Biochemist: The target is an Fe-S oxidoreductase from unclassified Candidatus Omnitrophota, possibly just one domain of it: MIGSFPQFVTQEVCLACNGCCRFSGPNSCWRPKVLKRENFPEFKGHLTDDNYIKTLKYKDAVKCSFFYEIENKCKVYPIRPFECHLYPFLLEKKGDNILLGVHLACPYVQDHRGDKEFDKYVDYLKDFFLGGEAKELLGDYTKIANDYSKHEKEIEDLYIFG

The starting minibinder is: MKLMSKEELAEYVEYLRKKTAEKMKTASPDELLNYQRIMRLLDIADEAIKMSDEEFEKKLKMVLRRMEYYKKYLN

Predicted starting complex, target first:
């Protein structure tokens, strides 16, 4: 089900980039969070107590525990959490509001911000979250809404869901 | 459209590497990632300089477009 969710970044680009698999530290808000419906057996031993994928040391920073740098490959690509499918888009939590945002550090966004395809995809995401499809597919997806205030220069706010 | 020569890009890259390196000396872990992203983009620019003129023009457009997003980190 989640595997059929249409990603903005094409599979070829995503597999070549993997920029979203590396983080500044083990408590980074960029770590993927696994929803209740996504807790597959493959994730056993890889989740924190609050359901983020664990990190491993990687150079001066950390990486997702499923990212294998030698092969430049996510070992669980077909069953990635929804948040990984949604990237470079994200859900922000600002007070009582949930917002749709986009990560401007993503090179694909940098290349395509302003394109008709970008705007069309944003409209799709609004309908996906507002129209009940997200709840049907994911259950309580609001759990992936996160506080990105430390990264506000990196994010463009696109829509306020309320 | 002609935006700059290989020589001009090389000078621009050298300037940006110096600015970025200075910023990295005092960067927090979160800030450091953005400067590292800038350094990677500059590496792409250095590779573009070595390409044919046709390939260079394509890569130059991409580099400059992506750099727009990082200007705020280099003030």
């Amino acid at each position: 089900m989640i595997g059929s969710f249409p990603q903005f970044v094409t599979q070829e680009v995503c597999l070549a980039c993997n920029g979203c698999c590396r983080f500044s530290g083990p408590n980074s808000c960029w770590r993927p969070k696994v929803l209740k419906r996504e807790n597959f057996p493959e994730f056993k031993g890889h989740l924190t107590d609050d359901n983020y994928i664990k990190t491993l040391k990687y150079k001066d920073a950390v990486k997702c525990s499923f990212f294998y740098e030698i092969e430049n490959k996510c070992k669980v690509y077909p069953i990635r959490p929804f948040e990984c499918h949604l990237y470079p888009f994200l859900l922000e939590k600002k007070g009582d509001n949930i917002l749709l945002g986009v990560h401007l550090a993503c090179p694909y966004v940098q290349d395509h911000r302003g394109d008709k395809e970008f705007d069309k995809y944003v409209d799709y995401l609004k309908d996906f979250f507002l129209g009940g499809e997200a709840k049907e597919l994911l259950g309580d997806y609001t759990k992936i809404a996160n506080d990105y205030s430390k990264h506000e220069k990196e994010i463009e706010d696109l829509y306020i869901f309320g | 459209m002609k935006l700059m020569s290989k020589e001009e890009l090389a000078e621009y890259v050298e300037y940006l590497r110096k600015k970025t390196a200075e910023k990295m000396k005092t960067a927090s872990p979160d800030e450091l990632l953005n400067y590292q992203r800038i350094m990677r983009l500059l590496d792409i620019a250095d590779e573009a300089i070595k390409m044919s003129d046709e390939e260079f023009e394509k890569k130059l457009k991409m580099v400059l477009r992506r750099m727009e997003y990082y200007k705020k980190y280099l003030n």

Every structure and binding effect we discuss is a computational prediction, not a measurement.

What does R37I, in the binder's second helix, do?

Structural biologist: It is predicted to be very harmful. Binder R37 rests against target A105 and forms a salt bridge with target E154, whereas the isoleucine design cannot be placed reliably on the target. A short, branched hydrocarbon cannot pair with a carboxylate, which probably contributes to the loss.

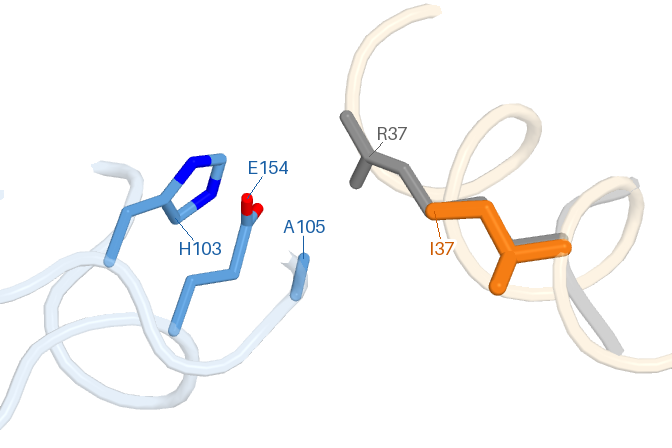
R37I overlaid on the earlier pose near target H103, A105 and E154, with the old side chain gray, the new one orange and target residues blue. Here and below, any dashes link polar atoms that lie close in one sampled model; the text follows the consensus of the predictions, so the two can differ.

Biochemist: And R65M, in the third helix?

Structural biologist: That design is far less likely to bind, by the model. R65 hydrogen-bonds to the backbone of target Q110, D111 and R113, and lies against D111. Methionine is long and flexible too, but its side chain donates no hydrogen bonds, which may be why no dependable pose emerges.

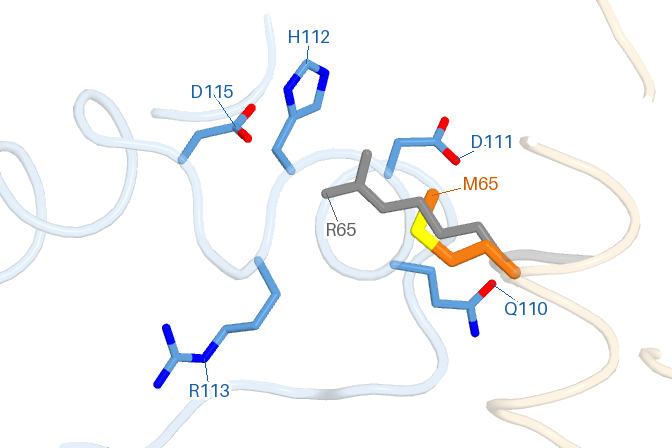
R65M overlaid on the earlier pose, beside target Q110, D111, R113 and D115.

Biochemist: How does L33M, in the second helix, fare?

Structural biologist: It is predicted to bind much better and becomes the current lead. Leucine and methionine both sit against F23 and S24 in a target loop, so the partners are unchanged. My inference is that the unbranched chain fits this surface more closely, and sulfur often interacts well with aromatic rings such as that of F23.

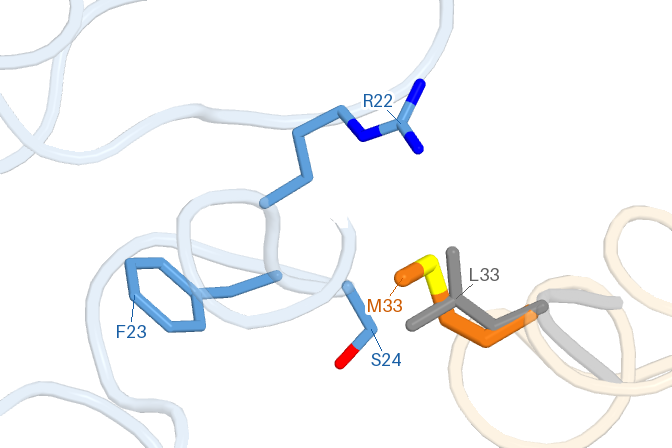
L33M with target R22, F23 and S24.

Biochemist: With M33 in place, what about Y69R in the third helix?

Structural biologist: Binding is predicted to be much worse. Y69 lies against target L104 and Q110, and with arginine the model finds no convincing arrangement of the complex. A broad ring can cover a leucine, whereas a flexible, charged side chain is probably a poor match for that nonpolar surface.

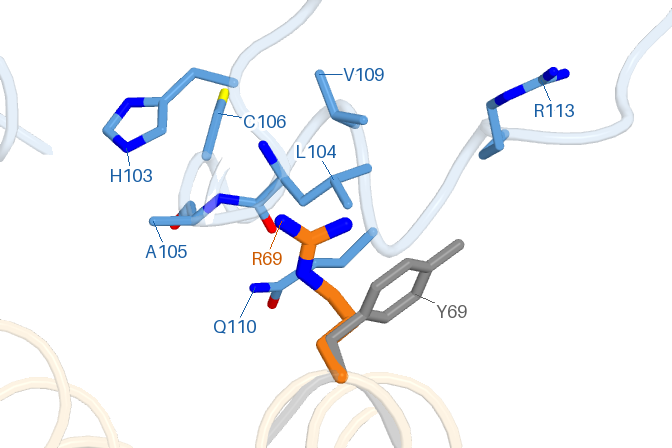
Y69R overlaid on the earlier pose, near target L104, Q110 and R113.

Biochemist: What happens with R66Y, in the same helix?

Structural biologist: The substitution is predicted to be strongly harmful. In the current lead, R66 touches target Q110 and makes a salt bridge with D111. With tyrosine, the binder's placement becomes uncertain. The neutral ring cannot keep that charge pair, and its stiffness may also be hard to accommodate.

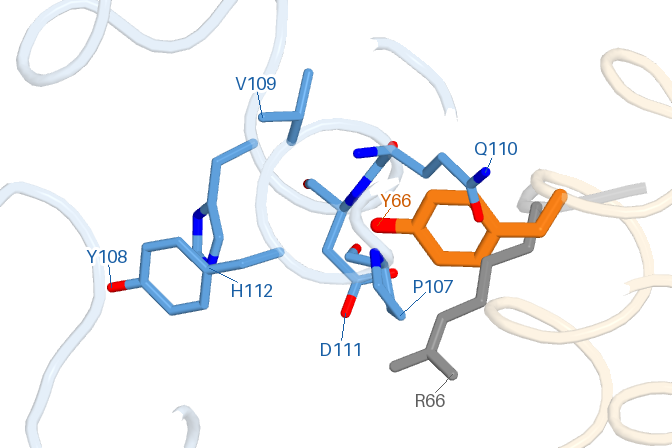
R66Y overlaid on the earlier pose, near target P107, Q110 and D111.

Biochemist: Next door, what does R65L do?

Structural biologist: By the model, it is much less likely to bind than the current lead, and it has no trustworthy pose. Like methionine, leucine offers no side-chain hydrogen bonds to the backbone of target Q110, D111 and R113. Nonpolar bulk seems a poor substitute for those interactions.

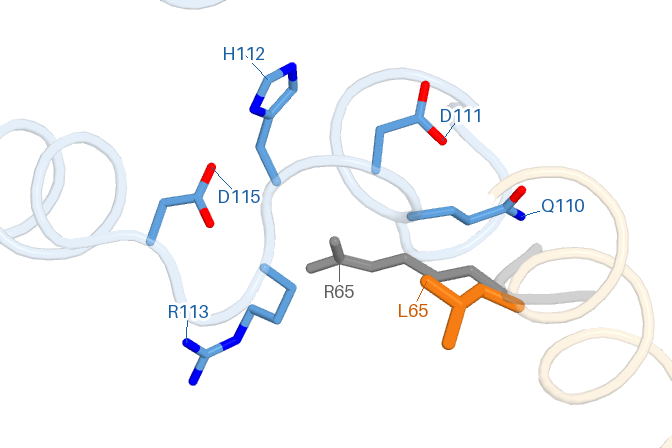
R65L overlaid on the earlier pose, beside target Q110, D111, R113 and D115.

Biochemist: And Y73W, near the end of the third helix?

Structural biologist: It is predicted to be helpful, so the current lead now carries L33M+Y73W. Tyrosine contacts target K153, while tryptophan contacts both K153 and E154. Charged residues still have hydrocarbon stretches in their side chains, and the larger ring system plausibly covers more of that surface.

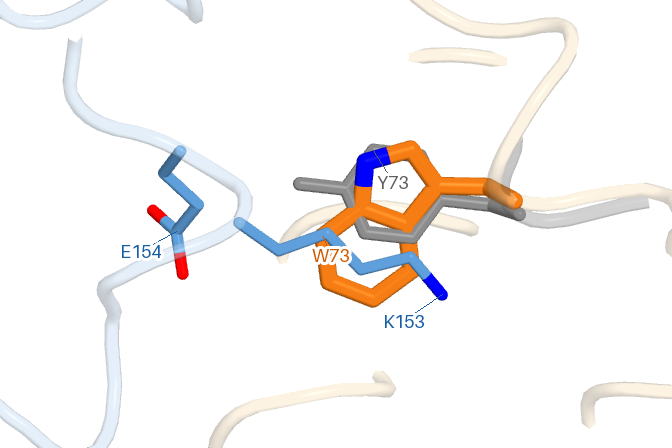
Y73W with target K153 and E154.

Biochemist: How does N34Q, in the second helix, compare?

Structural biologist: It is predicted to bind worse than the current lead. Both amides touch target E154 and hydrogen-bond to it, and binder R65 even gains a salt bridge with target D115. These contacts don't explain the decline. Perhaps the longer glutamine must give up more freedom to make the same bond.

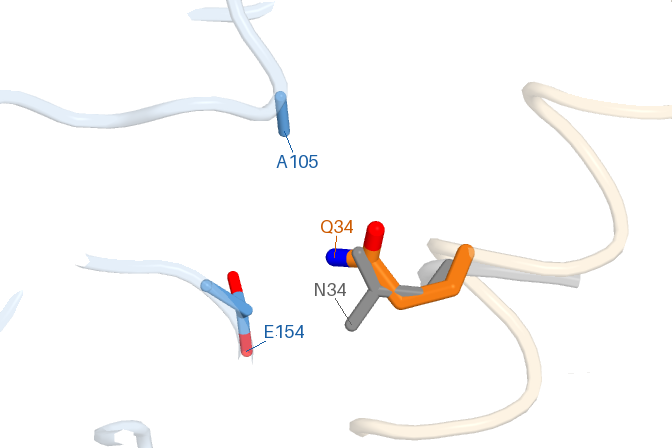
N34Q with target A105 and E154.

Biochemist: What about its neighbor, Y35L?

Structural biologist: That design is far less likely to bind, according to the model. Neither tyrosine nor leucine keeps a consistent contact with the target, so the cause is not evident at the interface. The tyrosine might support the binder's own fold, holding the second helix in position, but that is conjecture.

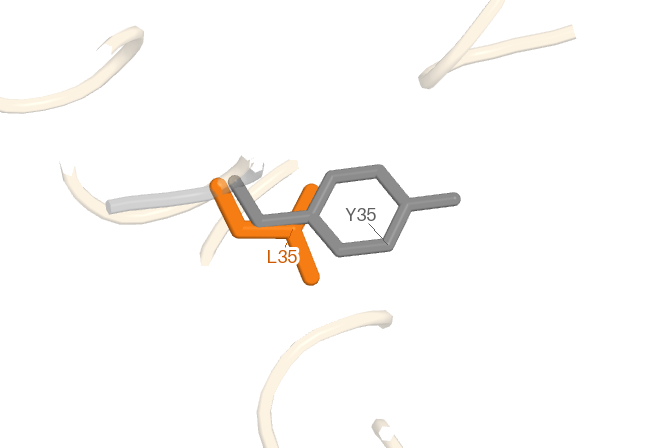
Y35L, with no target residue close enough to be drawn.

Biochemist: What is the effect of R37K?

Structural biologist: It is predicted to be very harmful. Arginine's salt bridge with target E154 disappears, and lysine only grazes target H103 and A105. Positive charge alone therefore seems insufficient. Arginine probably fits because it reaches farther and ends in a flat guanidinium group with several hydrogen-bond donors.

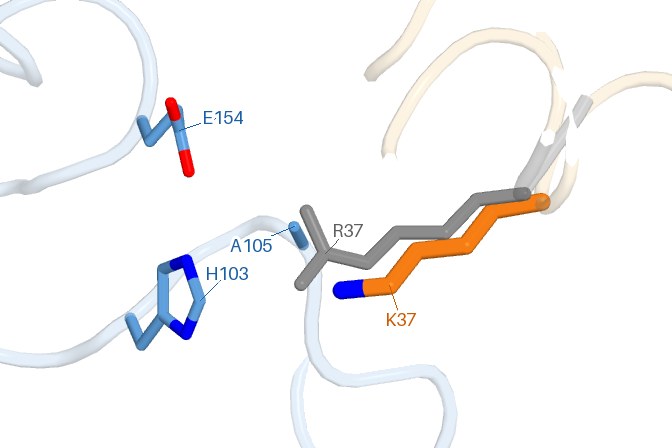
R37K with target H103, A105 and E154.

Biochemist: And E57A, in the third helix?

Structural biologist: It is predicted to be harmless, with about the same result as the current lead, which stays as it is. Neither residue engages the target steadily. Alanine suits a helix, and the glutamate's charge appears dispensable here.

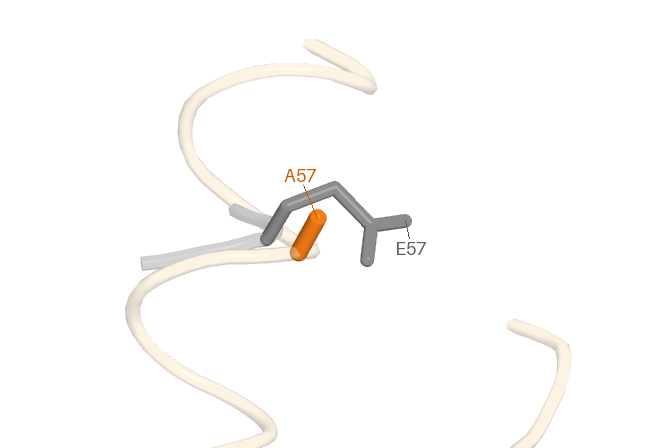
E57A, with no target residue within drawing distance.

Biochemist: What does R37I do now that the binder has M33 and W73?

Structural biologist: Again it is predicted to bind far worse, and the model cannot settle on a pose. The two retained substitutions apparently do not compensate for removing the arginine that meets target A105 and pairs with E154.

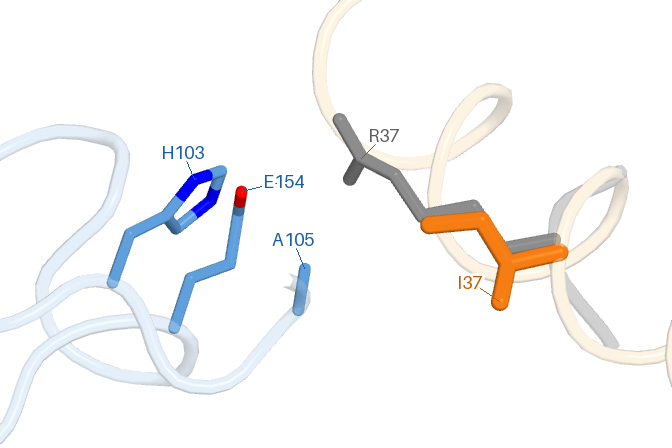
R37I overlaid on the earlier pose, near target H103, A105 and E154.

Biochemist: How about A21E, in the first helix?

Structural biologist: Predicted binding is essentially unchanged, and the current lead keeps its alanine. This position has no lasting contact with the target before or after, so the added charge presumably has nothing there to attract or repel.

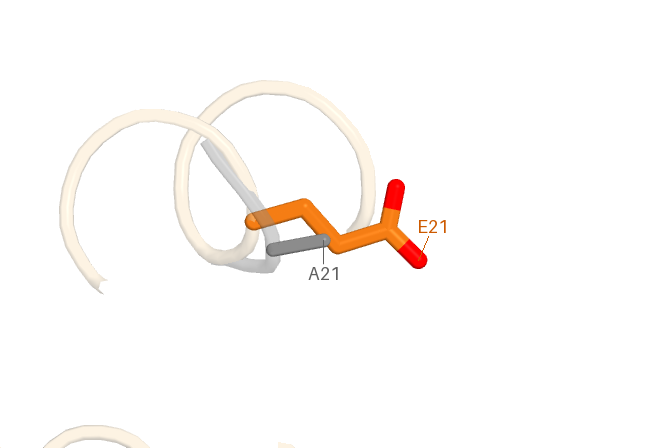
A21E, with no target residue near enough to show.

Biochemist: What comes of D30A, in the second helix?

Structural biologist: It is less likely to bind, by the model. In the current lead, D30 hydrogen-bonds to target S24, forms a salt bridge with K150 and rests against H151. Alanine merely brushes S24 and H151. The carboxylate links two parts of the target that are distant in sequence, and losing those polar contacts is the likely cost.

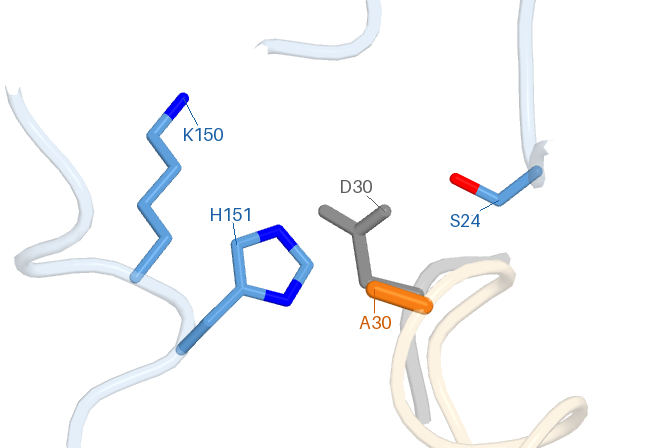
D30A with target S24, K150 and H151.

Biochemist: And R65Y?

Structural biologist: The design is predicted to bind much worse, with no reliable placement on the target. Tyrosine can donate a hydrogen bond, but one hydroxyl on a rigid ring is unlikely to reproduce arginine's bonds to the backbone of target Q110, D111 and R113. Together with methionine and leucine, this suggests the site needs several donors on a long side chain.

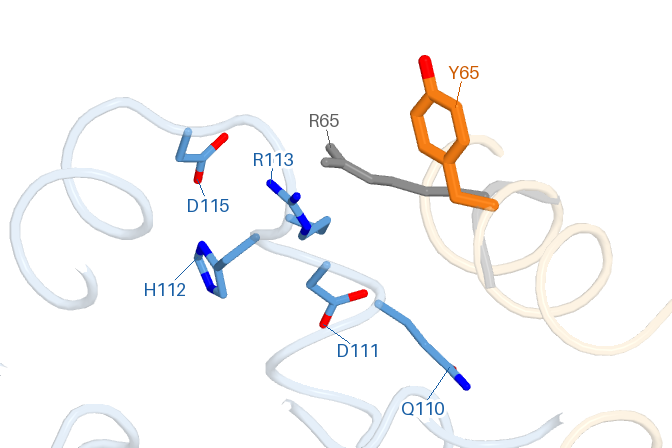
R65Y overlaid on the earlier pose, beside target Q110, D111, R113 and D115.

Biochemist: What does R37H give?

Structural biologist: A design that the model finds far less likely to bind, and cannot position with confidence. Histidine is shorter than arginine and mostly uncharged at neutral pH, so it probably cannot maintain the salt bridge with target E154. As with isoleucine and lysine, arginine's combination of reach, shape and charge is missing.

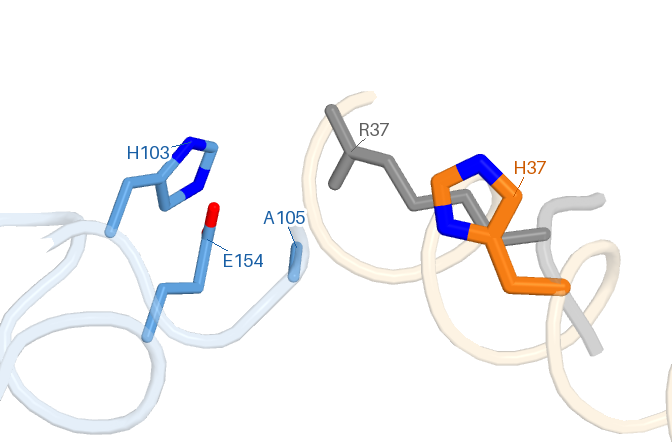
R37H with target H103, A105 and E154.

Biochemist: Which design is best overall?

Structural biologist: The one carrying L33M+Y73W. It is predicted to bind far better than the starting design, with a confidently modelled interface. Its sequence is: MKLMSKEELAEYVEYLRKKTAEKMKTASPDELMNYQRIMRLLDIADEAIKMSDEEFEKKLKMVLRRMEYYKKWLN

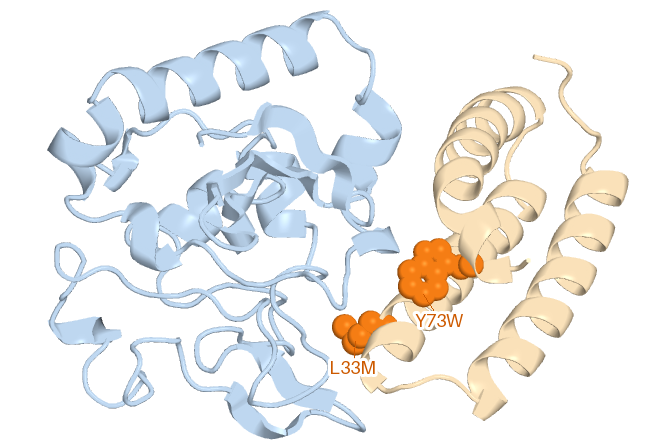
The whole final complex, with the target pale blue, the binder pale orange and the substituted side chains M33 and W73 as orange spheres.

Biochemist: So what does this target want from a binder?

Structural biologist: The predictions favor precise polar contacts flanked by well-fitted nonpolar ones, presented by the binder's second and third helices. On the second, they favor aspartate at 30 for target S24 and K150, methionine at 33 against F23, and both asparagine at 34 and arginine at 37 for E154.

On the third, they favor arginine at 65 for the target backbone around Q110 to R113, arginine at 66 for D111, tyrosine at 69 against L104 and Q110, and tryptophan at 73 across K153 and E154. Binder Y70 also hydrogen-bonds to target Q110, and binder K72 to the backbone of K153, although neither is tested by substitution.

The predictions argue against replacing the three interface arginines, even with lysine at 37, and against putting arginine at 69, lengthening N34 or removing the carboxylate at 30. Away from the target, binder positions 21 and 57 tolerate the changes tried, but Y35 is best kept: a residue can matter to predicted binding without any steady contact of its own.